The target is a PepSY domain-containing protein from Bradyrhizobium sp., and the sequence used here may be just one domain of it. The site is a set of strands flanked by helices and loops, where hydrophobic side chains sit among many acidic ones.

Target sequence: MAGDSAESSKASEQEALQVEIDRFKTASISLREALSIAQERQAGSRAVDAGFDGETGAPTYQVRMVKGNRLWETTIDALTGNTIKTAVVSSLDDLEAHDRELLVRLRNVRPELLDGIAVAERATGGKAISAGLMVDKGRLQFVIVCVDGNDLKQVLLEPPAAAAGVKR

The binder is a nanobody (VHH), starting as: QVQLQESGGGLVQPGGSLRLSCAASGTASRRYFLGWYRQAPGKERELVASIHYNGGPYYAESVEGRFTISRDNVKNTLYLQMNSLKPEDTAMYYCRDDPRFSWGQGTQVTVSS

Predicted complex (target, then binder):
Amino acid sequence: MAGDSAESSKASEQEALQVEIDRFKTASISLREALSIAQERQAGSRAVDAGFDGETGAPTYQVRMVKGNRLWETTIDALTGNTIKTAVVSSLDDLEAHDRELLVRLRNVRPELLDGIAVAERATGGKAISAGLMVDKGRLQFVIVCVDGNDLKQVLLEPPAAAAGVKR
Amino acid sequence: QVQLQESGGGLVQPGGSLRLSCAASGTASRRYFLGWYRQAPGKERELVASIHYNGGPYYAESVEGRFTISRDNVKNTLYLQMNSLKPEDTAMYYCRDDPRFSWGQGTQVTVSS
Repeated sequence: MAGDSAESSKASEQEALQVEIDRFKTASISLREALSIAQERQAGSRAVDAGFDGETGAPTYQVRMVKGNRLWETTIDALTGNTIKTAVVSSLDDLEAHDRELLVRLRNVRPELLDGIAVAERATGGKAISAGLMVDKGRLQFVIVCVDGNDLKQVLLEPPAAAAGVKR
Repeated sequence: QVQLQESGGGLVQPGGSLRLSCAASGTASRRYFLGWYRQAPGKERELVASIHYNGGPYYAESVEGRFTISRDNVKNTLYLQMNSLKPEDTAMYYCRDDPRFSWGQGTQVTVSS
């Protein structure tokens, strides 16, 4: 029988991470499926963020999409695929200039976040738990976090055809 | 859902140090990326430092070697240790939970003699 060690706070952090990973593994719906479900409900939308949430009761996916002049969030039950709620997060006019520029760069990129997830899952052998956008060194990146066994692996993907041009 | 609260700014002499803190509340499982940005008067916000899950930190060239970003996942808190401060570091500093399009209210750092 092993006693407690001086590393109990690190063990607590590792346990919390493992709980989230274990809850994600119970999901019947993948992150890719959740994005597809959310986008089908909002034709013409484009996904900009998605992630698993196992902390607040039943496990869900939260998917953020741009459609029209609005940023939307759809919450999807990770066990059934049912839409729990869809809500406006903000008008795009209310975003800081940094965020608006990120979305402008996304318009000049052909791959969807779903495509980035597929690449990341193949590269890691894992299953994506979150996906989003960032700018790294002036370039738009897809950022995918995958679960592989008990580990989280991050993949940065620069989608092709990122162009800087905008109308005057 | 996520709320960000910056603190630790103030007035400091050139060469001095400050430590900024950003407390995040809300859904903790979503903090895969956290970053510090700054905005000087009349300029746009720029990335200063960020920290990635399982990756090393990133620093803007202008602060590398002087600033250190770190995080405490138990407390859901992001830190920026700023040493050897220069007048050019004067700005409002914001933390951000990329990619959630969320910003804190900011904390002012002023470096003057």

All the structures and binding outcomes below come from prediction, and nothing has been measured. Numbering is sequential along each chain, with no antibody scheme.

At the start, the binder's CDR1 and CDR2 lie against the strands, with Tyr32 on target Val145 and both Phe33 and His52 on target Met134. Binder Arg45, Arg96 and Arg100 form salt bridges, while framework Tyr37 and Trp103 rest against target His98.

## Candidate 1

Introduced into the starting design, Thr27 to Asp, Tyr58 to His and Phe101 to Leu produce a predicted loss in binding. Binder Thr27 (CDR1) and Tyr58 (CDR2) only graze the target beforehand, whereas Phe101 (CDR3) sits in a largely hydrophobic patch that includes target Val48, Leu71, Leu102 and Leu103. Leucine may fill it less well, or Asp27 may be repelled by target Asp53 and Glu55, but the variant has no reliable pose to check.

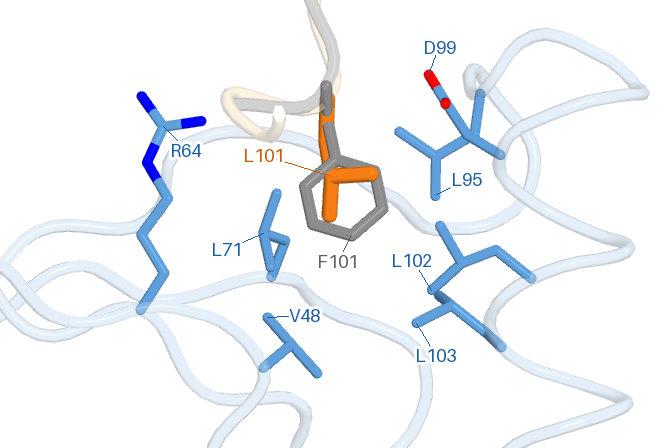
Phe101 to Leu near target Val48, Leu71, Leu102 and Leu103, with the old side chain gray, the new one orange and target residues blue. The close-ups each come from a single predicted structure, whose polar contacts are dashed; the text counts only contacts that most of the models share.

## Candidate 2

Binding-wise, the variant with Ala28 to Arg and Tyr32 to Phe is predicted to be impaired. In the starting CDR1, the Ala28 backbone hydrogen-bonds to target Glu55, and Tyr32 lies against target Ser130 and Val145. The variant cannot be placed with confidence, so whether the added bulk or the missing hydroxyl matters stays open.

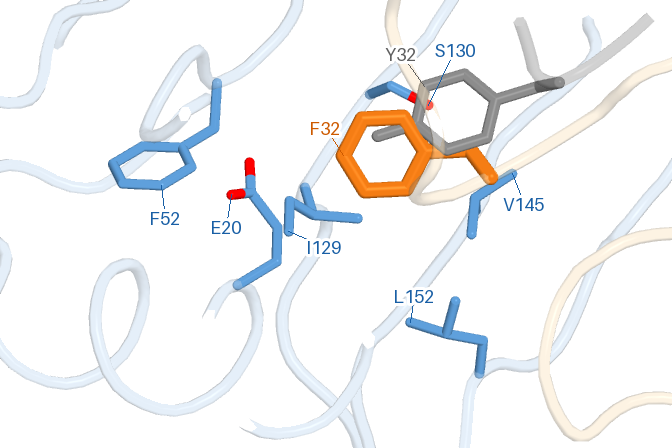
Tyr32 to Phe beside target Ile129, Ser130 and Val145.

## Candidate 3

When you put His52 to Gln, Asn54 to Gln and Arg100 to Asn into the binder, predicted affinity holds. The pose shifts: in CDR2, residue 52 moves from target Met134 to Gln154, and residue 54 loses its hydrogen bond to the target's Leu152 backbone. In CDR3, Asn100 gives up salt bridges to target Asp49 and Glu73, but also removes a positive charge beside target Arg64, which may partly compensate. The starting design stays.

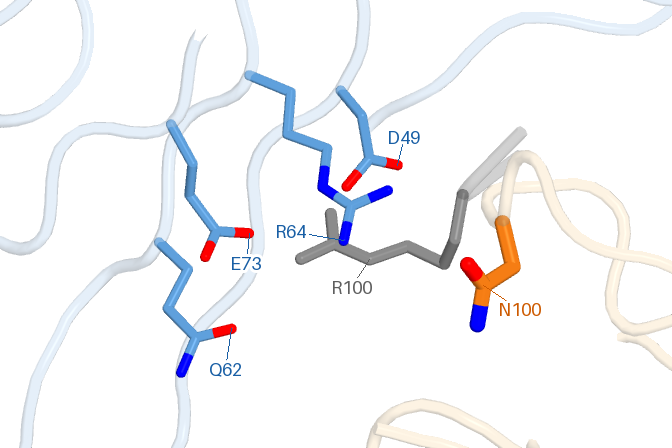
Arg100 to Asn among target Asp49, Gln62, Arg64 and Glu73.

## Candidate 4

Following Ser29 to Arg and Phe101 to Glu, the target is expected to be bound far worse than by the starting design. Binder Ser29 originally touches target Glu20, and no dependable pose emerges for the variant. A plausible cause is that Glu101 brings a negative charge into the hydrophobic patch, next to target Asp99, though Arg29 could contribute.

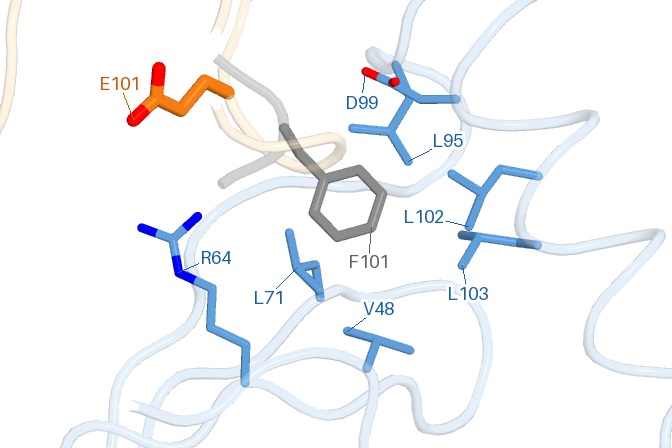
Phe101 to Glu, laid onto the earlier design's pose, near target Val48, Leu71, Asp99 and Leu103.

## Candidate 5

Together, Ser29 to Ala, Arg30 to Lys and Phe101 to Leu produce a loss in computed binding. Binder Arg30, in CDR1, hydrogen-bonds to the target's Gly51 backbone and touches its Gln62, which lysine may not reproduce. Leu101 has now appeared in two weaker variants, but never alone, and again the pose is too uncertain to interpret.

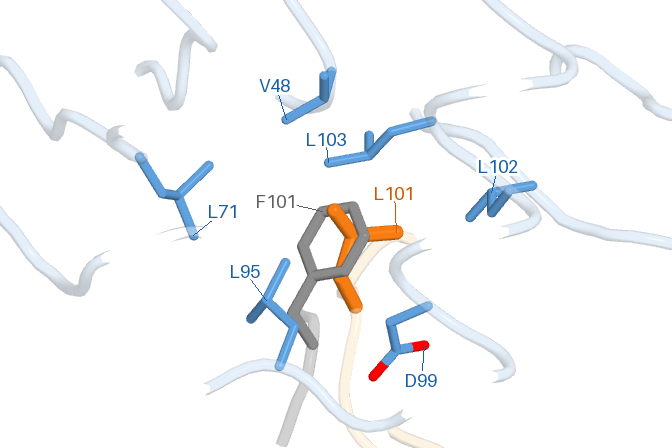
Phe101 to Leu with target Val48, Leu71, Leu95 and Leu103.

## Candidate 6

The variant with Thr27 to Asn and Phe33 to Leu, both in CDR1, has improved predicted binding. In a shifted pose, Asn27 makes a backbone hydrogen bond to target Glu55, which threonine only brushed. Leu33 keeps the contact with target Met134 but drops those with Val143 and Gln154. The smaller side chain may let the loop settle differently, although neither change is isolated. Both are carried forward.

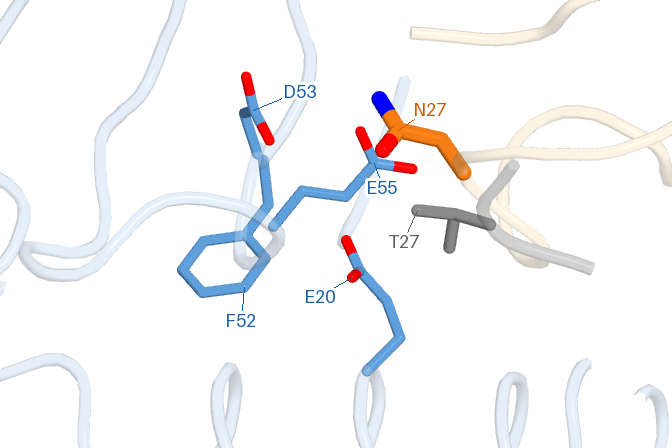
Thr27 to Asn near target Asp53 and Glu55, with the old binder laid onto the new pose.

## Candidate 7

When you put His52 to Leu into the best design so far, modelled affinity rises. By this point the histidine hydrogen-bonds to target Gln154. Leucine gives up that bond and, as the pose shifts, nestles against target Val145, Leu152, Lys153 and Gln154. Binder Leu33 also reaches target Val145, and binder Tyr32 gains a hydrogen bond to the target's Phe52 backbone. This single change earns the credit, probably because an aliphatic side chain suits that greasy strand surface, and it is kept.

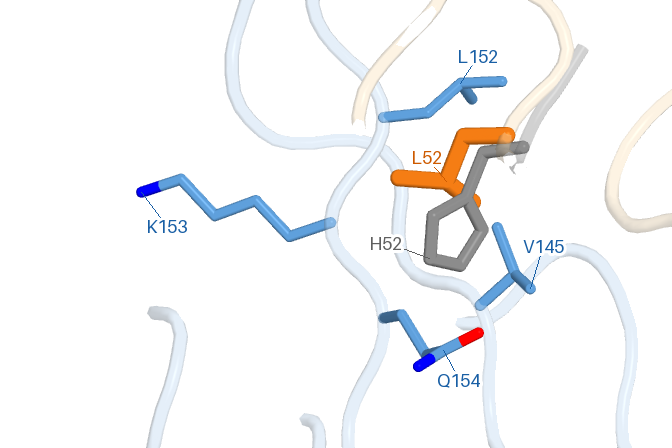
His52 to Leu against target Val145, Leu152, Lys153 and Gln154, with the old binder laid onto the new pose.

## Candidate 8

Following Ser29 to Val and Pro99 to Thr, the target is predicted to be bound worse than by the best design so far. Binder position 29 makes little contact either way. Pro99, in CDR3, now fits against target Ala131 and Gly132, which threonine only skims. Losing proline's fit or rigidity may be the cost.

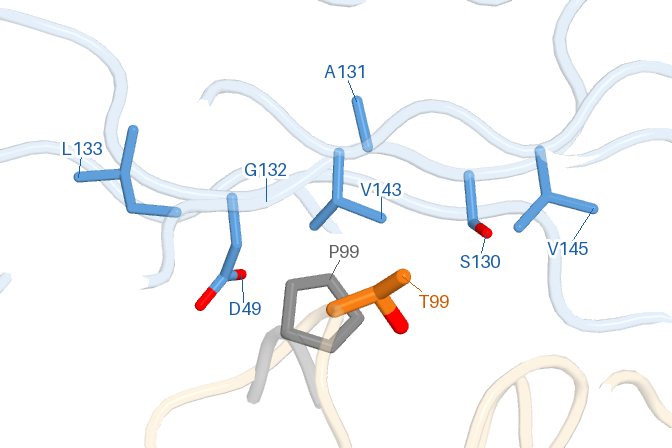
Pro99 to Thr beside target Asp49, Ser130, Ala131 and Gly132.

## Candidate 9

Introduced into the best design so far, Arg31 to Asn, Leu33 to Gln and Pro99 to Phe produce a large predicted loss in binding. Binder residue 31 has no stable contact before or after. Polar Gln33 loses leucine's hold on target Val145, and Phe99 only grazes target Asp49 and Ala131 despite its size. Losing two close nonpolar contacts at once is a likely explanation.

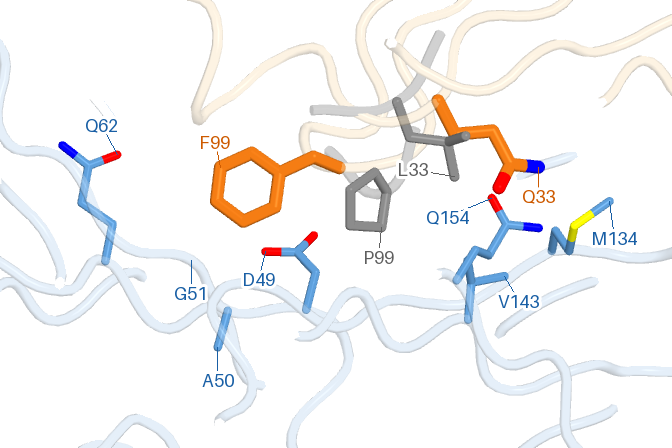
Pro99 to Phe and Leu33 to Gln with target Asp49, Met134, Val143 and Gln154.

## Candidate 10

Binding-wise, the variant with Tyr32 to Ile, Leu52 to Gln and Pro99 to Lys is computed to be badly impaired. The pose shifts, and although Ile32 still meets target Val145, Gln52 loses leucine's packing and Lys99 scarcely reaches target Asp49. Binder Tyr58 also lets go of target Asp136 and Leu156. This fits a preference for nonpolar residues at binder positions 52 and 99, though Gln52 is tolerated in candidate 3, where there is no leucine to lose.

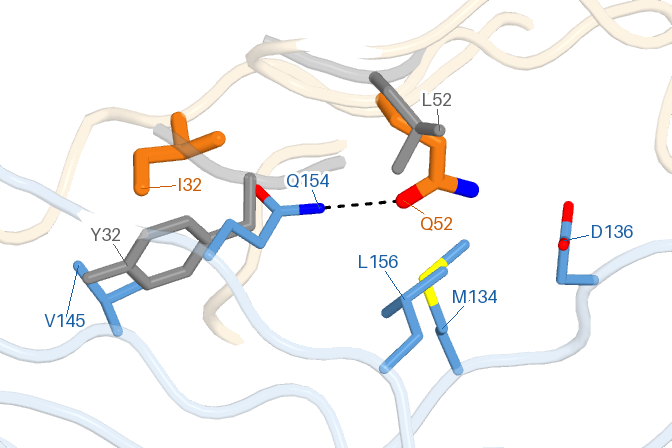
Tyr32 to Ile and Leu52 to Gln near target Val145, Gln154 and Leu156, with the old binder laid onto the new pose.

## Candidate 11

When you put Ser50 to Glu, Tyr58 to Asn and Phe101 to Tyr into the binder, predicted affinity falls sharply. In CDR2, Ser50 hydrogen-bonds to target Gln154, whereas Glu50 ends up near the like charge of target Asp136. Asn58 loses tyrosine's contacts with target Asp136 and Leu156. Tyr101 still occupies the hydrophobic patch in the shifted pose, so suspicion falls mainly on the CDR2 changes.

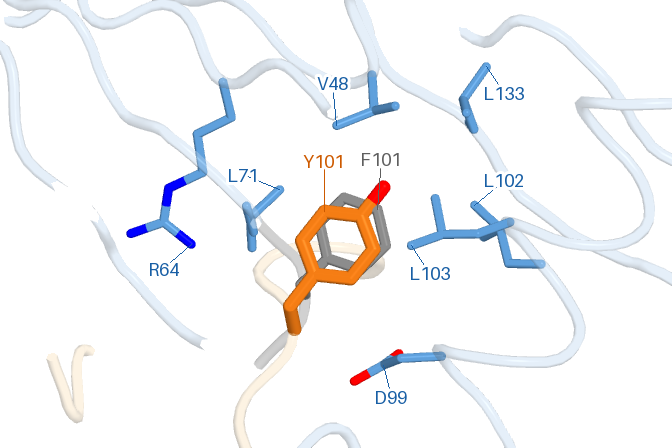
Phe101 to Tyr among target Val48, Leu71, Asp99 and Leu103.

## Candidate 12

Following Tyr58 to Lys, the target is expected to be bound about as well as by the best design so far. Lysine lies against target Gln154, giving up the hydrogen bond to target Asp136 and the contact with Leu156. The tyrosine therefore looks replaceable, which points toward Glu50 in candidate 11 without proving it. The change is not kept.

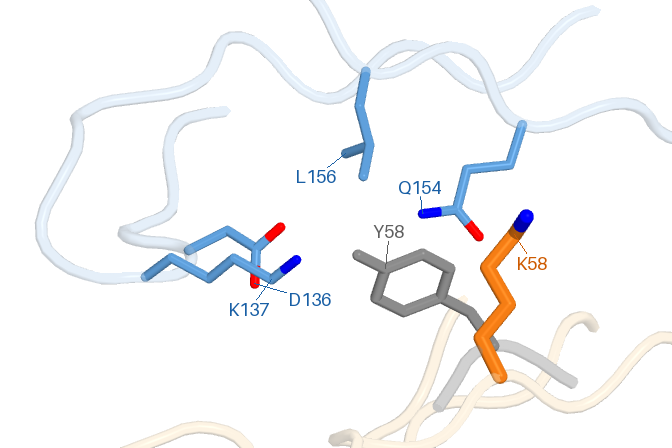
Tyr58 to Lys near target Asp136, Lys137, Gln154 and Leu156.

## Candidate 13

On its own, Tyr32 to Leu produces no net change in modelled binding. Leucine stays on target Ile129 but loses target Val145 and the hydrogen bond to the Phe52 backbone. Apparently neither the ring nor its hydroxyl is essential here. The best design so far stands.

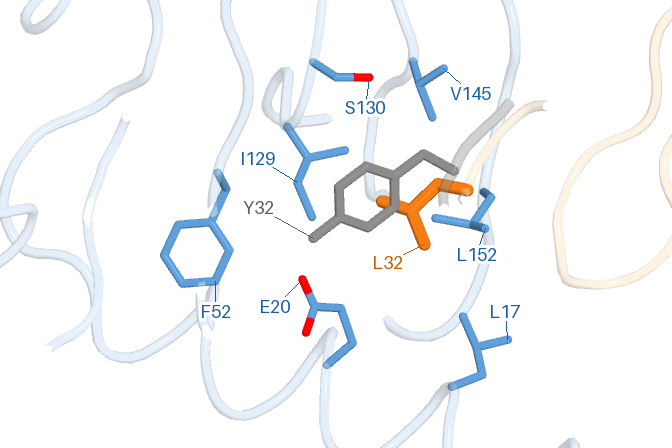
Tyr32 to Leu beside target Phe52, Ile129 and Val145.

## Candidate 14

Binding-wise, the Leu52 to Val variant is predicted to be essentially unchanged. Valine retains target Val145, Leu152 and Gln154 and misses Lys153, suggesting that a smaller aliphatic residue covers what matters. The binder keeps Leu52.

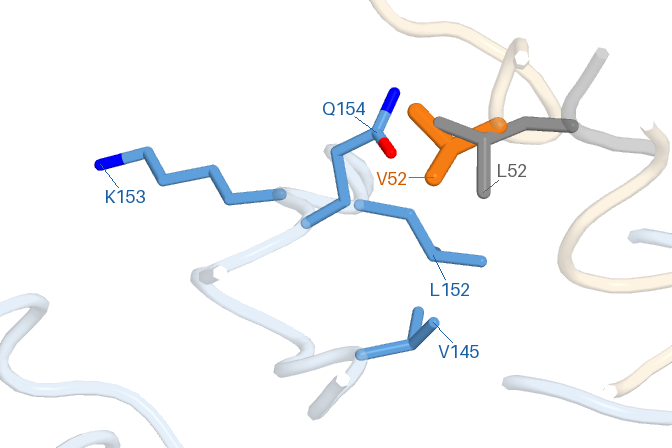
Leu52 to Val against target Val145, Leu152, Lys153 and Gln154.

## Candidate 15

When you put Tyr32 to Val, Tyr53 to Met and Phe101 to His into the binder, computed affinity rises. Val32 loses tyrosine's hydrogen bond but touches target Leu152 as well as Ile129 and Val145. In CDR2, Tyr53 rests only on target Leu17, while flexible Met53 lies along that helix at Ala16, Leu17 and Glu20.

His101 leaves the hydrophobic patch and makes no lasting contact, but the pose shifts and framework Tyr37 and Arg45 engage target His98. These gains may outweigh the lost patch, though no single change can be credited. All three are kept.

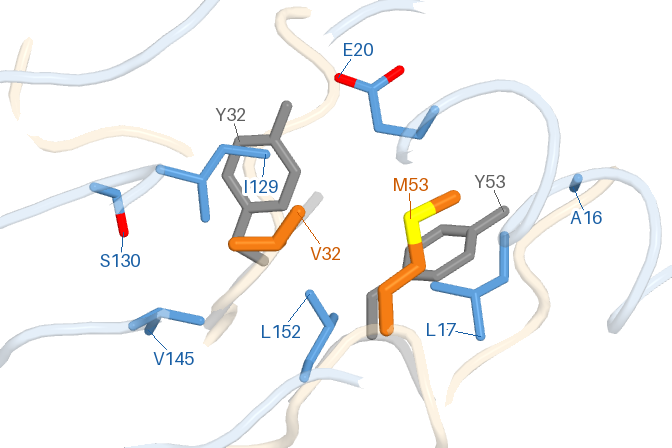
Tyr32 to Val and Tyr53 to Met with target Ala16, Leu17, Glu20, Ile129, Val145 and Leu152.

## What this target wants

Candidate 15 is the best overall, with far better predicted binding than the start and a confidently modelled interface. It carries Asn27, Val32, Leu33, Leu52, Met53 and His101.

Final sequence: QVQLQESGGGLVQPGGSLRLSCAASGNASRRVLLGWYRQAPGKERELVASILMNGGPYYAESVEGRFTISRDNVKNTLYLQMNSLKPEDTAMYYCRDDPRHSWGQGTQVTVSS

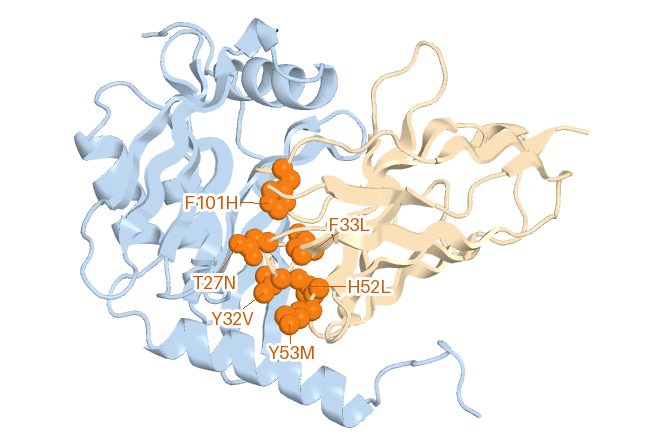
The whole final complex, with the target pale blue, the binder pale orange and side chains that differ from the start as orange spheres.

The predictions favor aliphatic side chains at binder positions 32, 33 and 52, gathered around target Val145. The evidence is cleanest at 52, where leucine beats histidine and valine does about as well as leucine. Methionine at binder 53 and proline at 99 also look favorable, though only from combined changes.

Around that core, the model pairs binder Arg45 and Arg96 with target Glu96 and Asp99, and sets binder Tyr37 and Trp103 against target His98. None of these is varied, so retaining them is a cautious default. Binder Tyr58 and Arg100 appear replaceable despite their contacts, and Phe101 can go in the right company.

The predictions argue against acidic residues at binder 50 or 101, near target Asp136 and Asp99, against swapping binder Leu33 or Leu52 for glutamine, and against replacing Pro99. Each of those warnings rests on candidates with several changes.